Target, an alpha/beta fold hydrolase from Actinomycetes (possibly one domain of it): MSVGAGTVVAMDVRTVVVAGASLSVELSGRGTLPPLLLLHGGMGSTADFAELVPLLADDRRVICLDSRGHGRSTLGEVPLSYQRLERDALAVLDELGVARADVMGFSDGGIAGLRLAAHHLERVGTLFTIGSDWTLPEASRAFLSQVTPQWWRDRNQNGPYSEAAYIAKNPEPDFERLVRENVAMWIDDTNATGYPGEDIRKISAPIVMIRGADDRLSSHDLAVALQQKLPGSALHELPDAGHEVAASRPAAVAKIVRAVSRDQAHPV

Starting minibinder: MEEREKGLSFFEQYEVMFEEFEKIHDEMQEILRNAKNMTLEEKRAHFEHIKEKMKEFPDGQVYLERFREKLFSA

The two are predicted to dock like this:
Amino acid sequence: MSVGAGTVVAMDVRTVVVAGASLSVELSGRGTLPPLLLLHGGMGSTADFAELVPLLADDRRVICLDSRGHGRSTLGEVPLSYQRLERDALAVLDELGVARADVMGFSDGGIAGLRLAAHHLERVGTLFTIGSDWTLPEASRAFLSQVTPQWWRDRNQNGPYSEAAYIAKNPEPDFERLVRENVAMWIDDTNATGYPGEDIRKISAPIVMIRGADDRLSSHDLAVALQQKLPGSALHELPDAGHEVAASRPAAVAKIVRAVSRDQAHPV
Amino acid sequence: MEEREKGLSFFEQYEVMFEEFEKIHDEMQEILRNAKNMTLEEKRAHFEHIKEKMKEFPDGQVYLERFREKLFSA
């Protein structure tokens, strides 16, 4: 089914300067539901949500941010970290005059979203995470520490995560630096700049976790552990889907988001 | 037909590699937990076993060497 206001989602692209980087923001949709901020995964771009946005934009504003160094956004001189991505997201909301938004984050974007919800309680309505870890398991750190620019290049010769796709879109490309900075961020287990860890206990926003049942990068056990710490959170596991569930099952993800959004508009 | 002709997506490949790496990582940790009770010959056997499994991970040489150092220093 096409998007309600037509088959083409109208999009405005804006630039927000934050801490020395020019951040590209794609604005679309309209309606009475809260604005929805979308935060993509590592080495990705707003393209991570290309199939999902048309399914959500008919009754709300949708704000897609290219994270620092990704997509059309420049990297600047400040190192990547989940704290930096959190602060960038907040600055974008401030620049757009958005006092409070629902947030959906995929992988790295959800980790930044968890930080945003934990540290800026009045700015986040409902938080949707897609395959996002709240802490860094030892095996994950060990594996991710081996990722190099050449490793990434070899495994992404085509498609949206390739060096070629990045260079074609980015105004100041530095692929090797981008990979190294993403790896540094992924393995940063410090409380101040890395994963939210126990800061998730500060979250008062509703949390809706979405994961593919076959997601091997963001485990069922880690999602259940978050639920145990925040009993009001919800967990949706989509069968026959892996880590990229927003791209592989956009209709199912949109159905969850729309159902939750309507319930928040009419609280039980 | 089309799905059989597609390669795995990046994340599908990543997920498979991570899962296999995680199994090897867990085995390494178990070996290290028992290392002080091993003979030198047993340590060498475990190292060669892990080294063989790590051949699928050519970027893992530093990780394998760290394992070797811990195993033989125990």

All structures and outcomes here are computed predictions, and none has been tested experimentally.

## Trial 1: Phe21→Leu

Phe21→Leu, in the binder's first helix, is predicted to disfavor binding. Phe21 rests against target Ala142, Phe143 and Gln146, whereas the leucine variant cannot be placed reliably on the target. The smaller side chain may cover this helical surface less well. The starting design remains the running best.

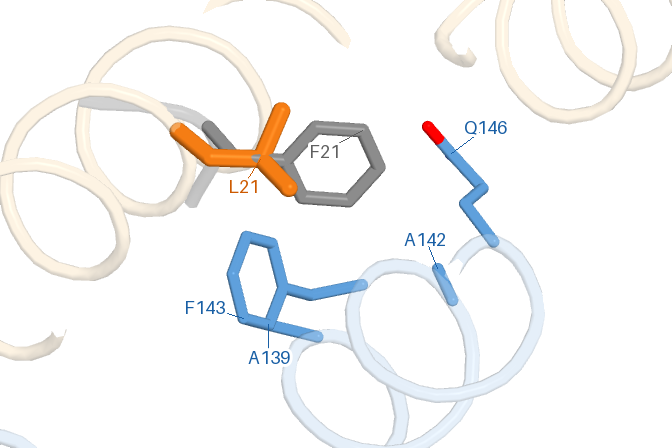
Phe21→Leu, with the old side chain gray, the new one orange, and target Ala139, Ala142, Phe143 and Gln146 blue. Only one of the repeated predictions is pictured each time, with dashes for its possible hydrogen bonds; only those that persist from model to model count as bonds in the text.

## Trial 2: Phe18→Ile

Consider Phe18→Ile, which is expected to worsen binding. From the first helix, Phe18 spans target Ala139, Ser140 and Phe143 and the loop residues Arg216 and Leu217. The variant's binding position is uncertain, but a short, branched isoleucine probably cannot bridge these surfaces. Phe18 stays.

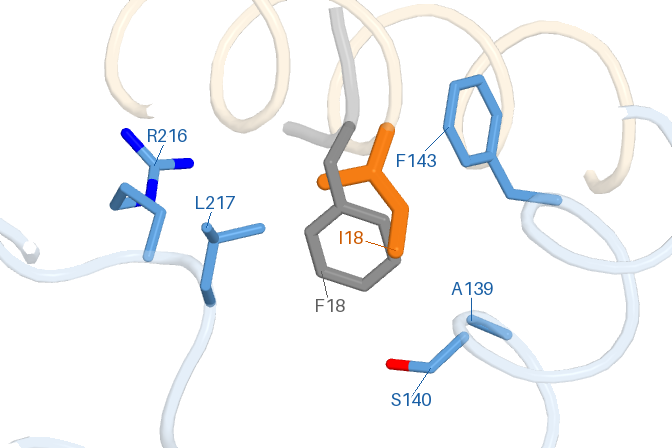
Phe18→Ile beside target Ala139, Ser140, Phe143, Arg216 and Leu217.

## Trial 3: Phe11→Ala

The Phe11→Ala variant is assessed here, and its predicted binding is weaker than that of the running best. Phe11, also in the first helix, nestles among target Phe106, Tyr161, Leu217, His243 and Glu244. Cutting it back to a methyl group likely leaves that space unfilled, and no dependable complex emerges. The swap is dropped.

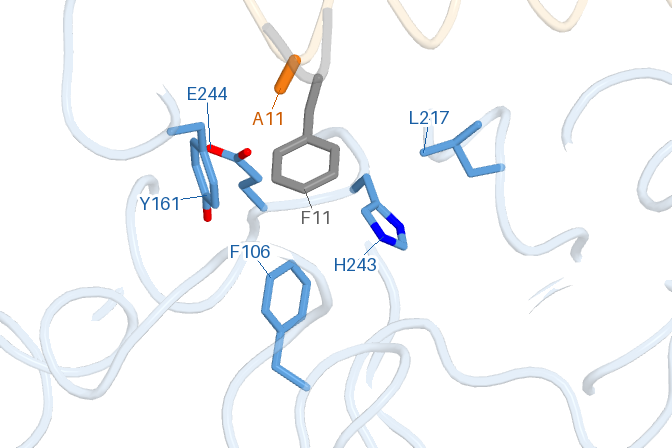
Phe11→Ala among target Phe106, Tyr161, Leu217, His243 and Glu244.

## Trial 4: His25→Ile

Following His25→Ile, the complex is computed to be less stable. His25 lies farther along the first helix, against target Glu138 and Ala139. A polar ring may suit the acidic neighbor better than a hydrocarbon does, though the variant gives no trustworthy structure to check this against. His25 is kept.

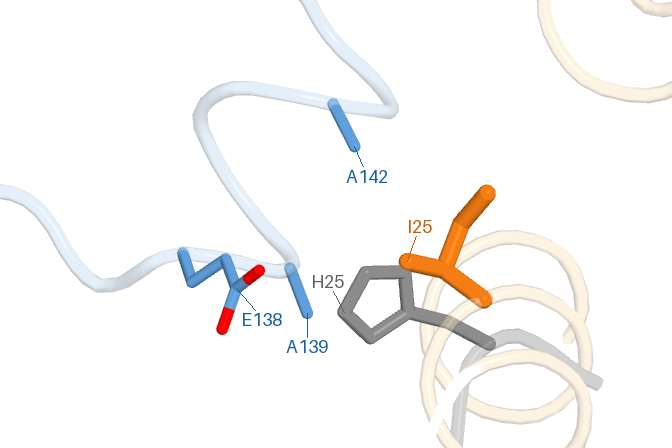
His25→Ile laid onto the earlier design's pose, with target Glu138, Ala139 and Ala142.

## Trial 5: Tyr14→Met

Predicted affinity after Tyr14→Met: improved. In the first helix, tyrosine touches target Phe143, Trp151 and Leu217, and methionine retains Trp151 and Leu217. Hydrogen bonds disappear between binder Glu15 and the target Arg216 backbone, and between the binder Gly60 backbone and target Gln146. These losses do not explain the gain, although a flexible, nonpolar chain might fit more easily here. Met14 enters the running best.

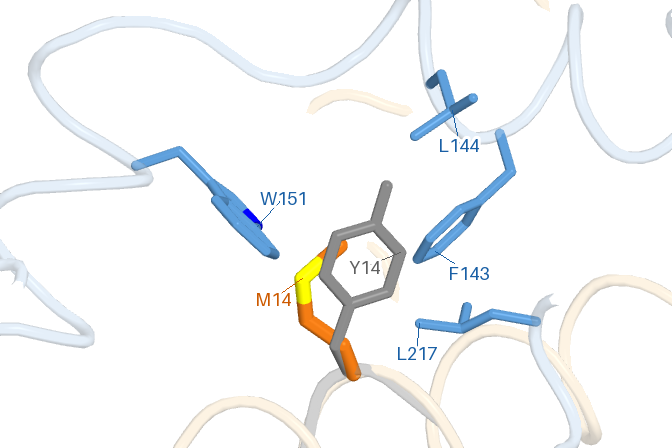
Tyr14→Met with target Phe143, Leu144, Trp151 and Leu217.

## Trial 6: Phe21→Met

Once Phe21→Met is in the sequence, affinity is expected to be lower. Both side chains meet target Ala142 and Phe143. Binder Met14 even gains contact with target Phe143, and binder Asp59 with target Gln146, so contacts alone do not account for the decline. Together with the leucine result, it suggests a preference for a flat, rigid ring. Phe21 stays.

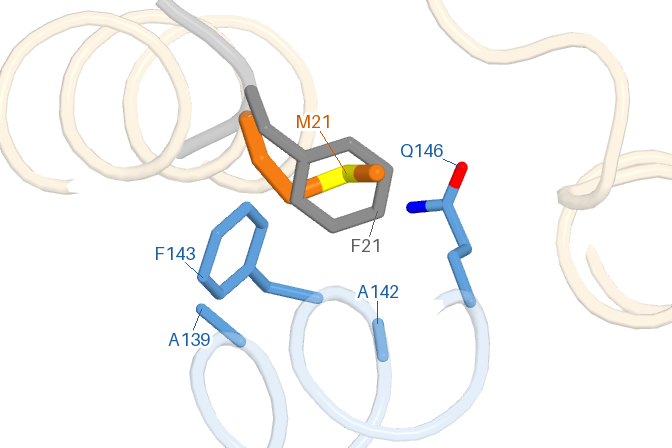
Phe21→Met facing target Ala139, Ala142, Phe143 and Gln146.

## Trial 7: Phe18→Trp

Phe18→Trp, within the binding region, is predicted to disfavor binding. Phenylalanine fits between the target's Phe143 helix and Leu217 loop, while the tryptophan variant finds no well-defined placement. Aromatic character alone seems insufficient, and the larger ring system may crowd the site. The swap is set aside.

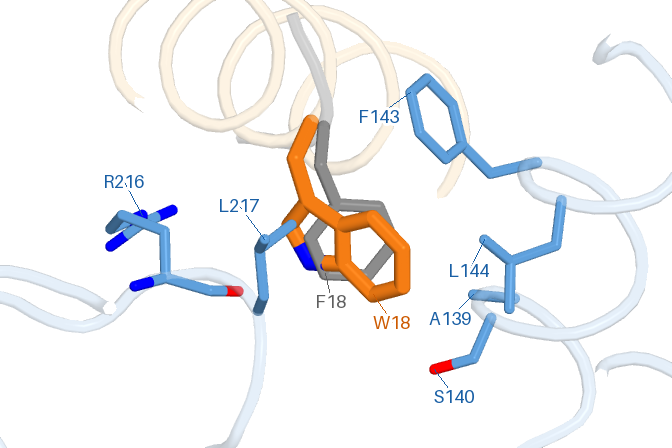
Phe18→Trp with target Ala139, Ser140, Phe143, Leu144, Arg216 and Leu217.

## Trial 8: Tyr63→Val

Consider Tyr63→Val, which improves modelled binding. In the binder's third helix, tyrosine contacts target Ala142, and valine reaches Gln146 as well. Elsewhere, binder Glu5 forms a salt bridge with target Arg155 and binder Asp59 meets target Thr148, although binder Arg66 comes near the similarly charged target Arg141. The compact side chain may let the helix settle closer. Val63 is carried forward.

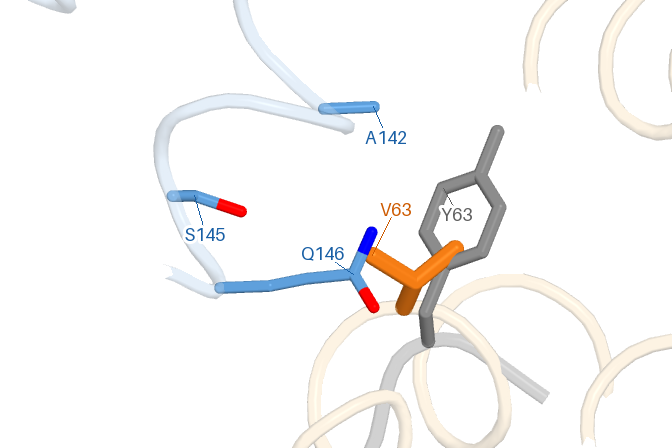
Tyr63→Val opposite target Ala142, Ser145 and Gln146.

## Trial 9: Ser9→Thr

Next is the Ser9→Thr variant, whose computed binding is on par with that of the running best. In the loop just before the binder's first helix, either residue only grazes target Glu244. The hydroxyl is preserved, and the extra methyl apparently adds little. Ser9 remains.

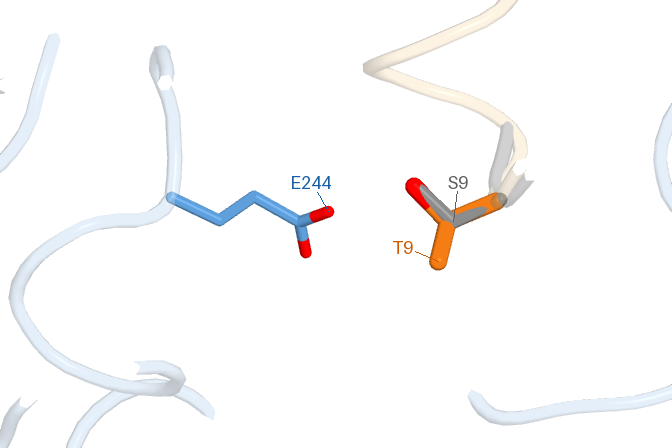
Ser9→Thr near target Glu244.

## Trial 10: Phe10→Ile

Following Phe10→Ile, the complex is predicted to be more stable. Early in the first helix, isoleucine keeps the ring's contacts with target Trp151, Trp152, Arg155 and Asn156, and adds Tyr161. Binder Gln13 now leans on target Arg155 and hydrogen-bonds to its backbone. A branched aliphatic group may fit among these bulky aromatics better than another ring. Ile10 joins the running best.

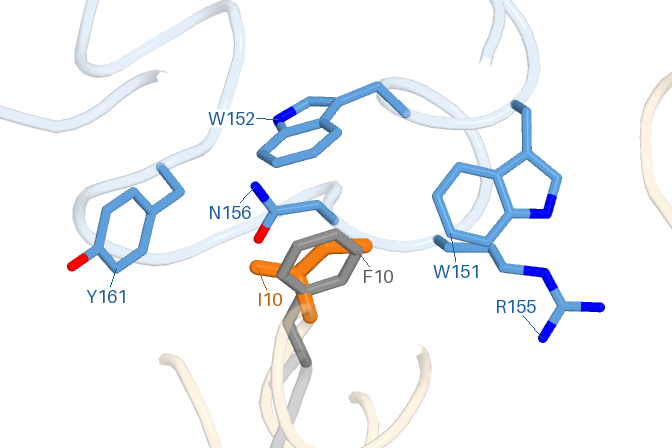
Phe10→Ile among target Trp151, Trp152, Arg155, Asn156 and Tyr161.

## Trial 11: Phe18→Gln

Computed affinity after Phe18→Gln: reduced. Glutamine holds on to target Phe143 and Leu217 but loses Ala139 and Ser140. Binder Phe11 gains target Leu217, while binder Met14 parts from target Phe143. A polar amide is probably a poor substitute in this largely nonpolar site. With isoleucine and tryptophan also disfavored, both shape and hydrophobicity appear to matter, and Phe18 is retained.

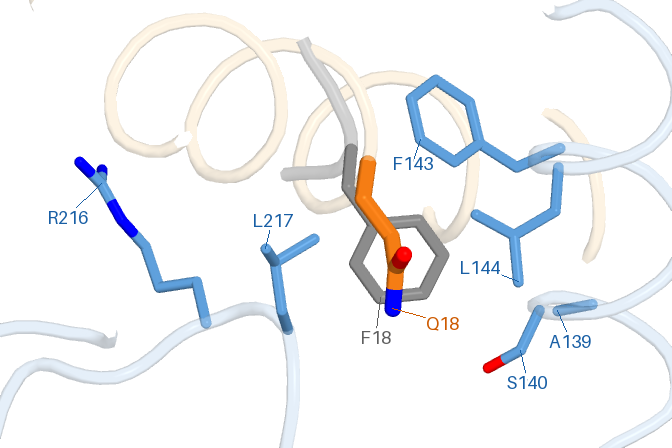
Phe18→Gln with target Ala139, Ser140, Phe143, Leu144, Arg216 and Leu217.

## Trial 12: Val62→His/Arg66→Glu

Once Val62→His/Arg66→Glu is in the sequence, predicted affinity is much higher. In the running best, neither of these third-helix positions touches the target consistently. His62 now lies against target Ser145 and Gln146, hydrogen-bonding to both the side chain and backbone of Ser145. Glu66 forms a salt bridge with target Arg141, and contact with target Trp151 passes from binder Pro58 to Asp59.

Matching the polar groups and charge of this target helix plausibly explains the large gain, but neither swap is tried alone, so their contributions cannot be separated. Both are carried forward.

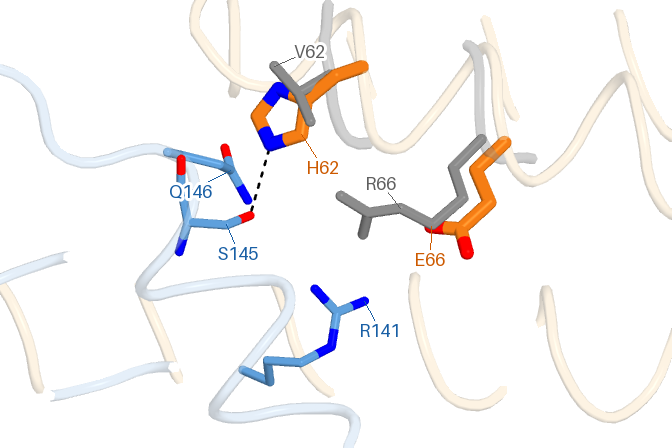
Val62→His/Arg66→Glu facing target Arg141, Ser145 and Gln146.

## Trial 13: Gly60→Ala

Gly60→Ala, in the loop before the binder's third helix, has a neutral influence on predicted binding. Alanine turns a glancing touch with target Gln146 into fuller contact, but binder His62 loses its hydrogen bond to the target Ser145 backbone. These effects may cancel. Gly60 stays.

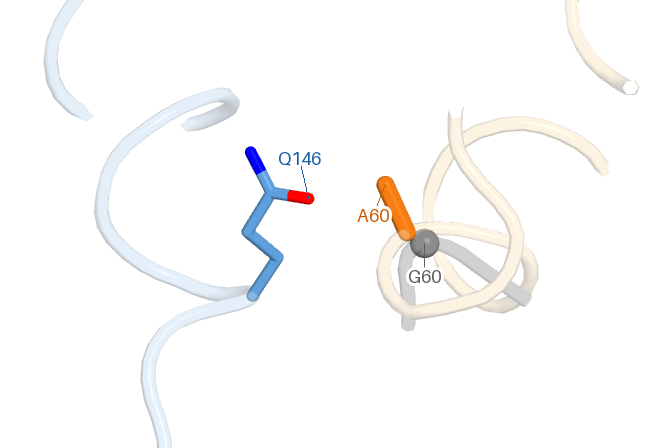
Gly60→Ala beside target Gln146.

## Trial 14: Ile10→Glu

Consider Ile10→Glu, which is expected to worsen binding. Glutamate keeps target Asn156 but gives up Trp151, Trp152, Arg155 and Tyr161. Binder Gln13 loses its hydrogen bond to target Arg155, and binder Met14 its contact with target Leu217. A close approach of like charges, binder Glu12 and target Glu244, also disappears, evidently without compensating. The aromatic cluster likely accommodates a charged carboxylate poorly. Ile10 is kept.

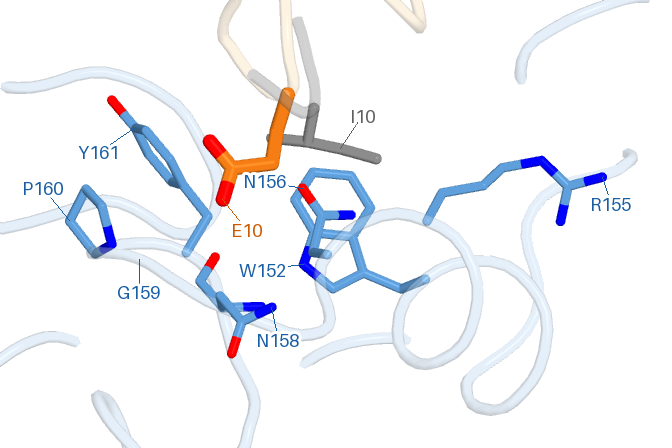
Ile10→Glu with target Trp152, Arg155, Asn156, Tyr161 and neighboring residues.

## The overall best

The design from trial 12 ranks best, with predicted binding far stronger than at the start. It carries Phe10→Ile/Tyr14→Met/Val62→His/Tyr63→Val/Arg66→Glu.

Final sequence: MEEREKGLSIFEQMEVMFEEFEKIHDEMQEILRNAKNMTLEEKRAHFEHIKEKMKEFPDGQHVLEEFREKLFSA

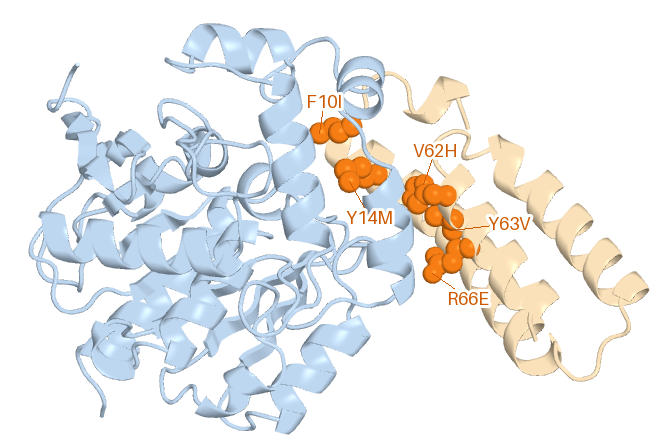
The whole final complex, with the target pale blue, the binder pale orange and side chains that differ from the start as orange spheres.

## What this target wants

The predictions favor a largely hydrophobic face on the binder's first helix. Isoleucine suits position 10, against target Trp151, Trp152 and Tyr161, and methionine suits position 14, among target Phe143, Trp151 and Leu217. Phenylalanine beats every alternative tried at 11, 18 and 21, and histidine is preferred to isoleucine at 25. Binder Glu15 hydrogen-bonds to the target backbone at Arg216 and His243, and binder Glu19 pairs with target Arg216, though neither glutamate is varied.

On the binder's third helix, the predictions favor a compact valine at 63 against target Ala142. They also favor the combination of a hydrogen-bonding histidine at 62, facing target Ser145, and an acidic residue at 66, facing target Arg141.

The models argue against a negative charge at binder position 10, truncation at 11, a smaller, larger or polar replacement at 18, and a nonaromatic chain at 21. Adding a methyl group at 9 or 60 brings no predicted benefit.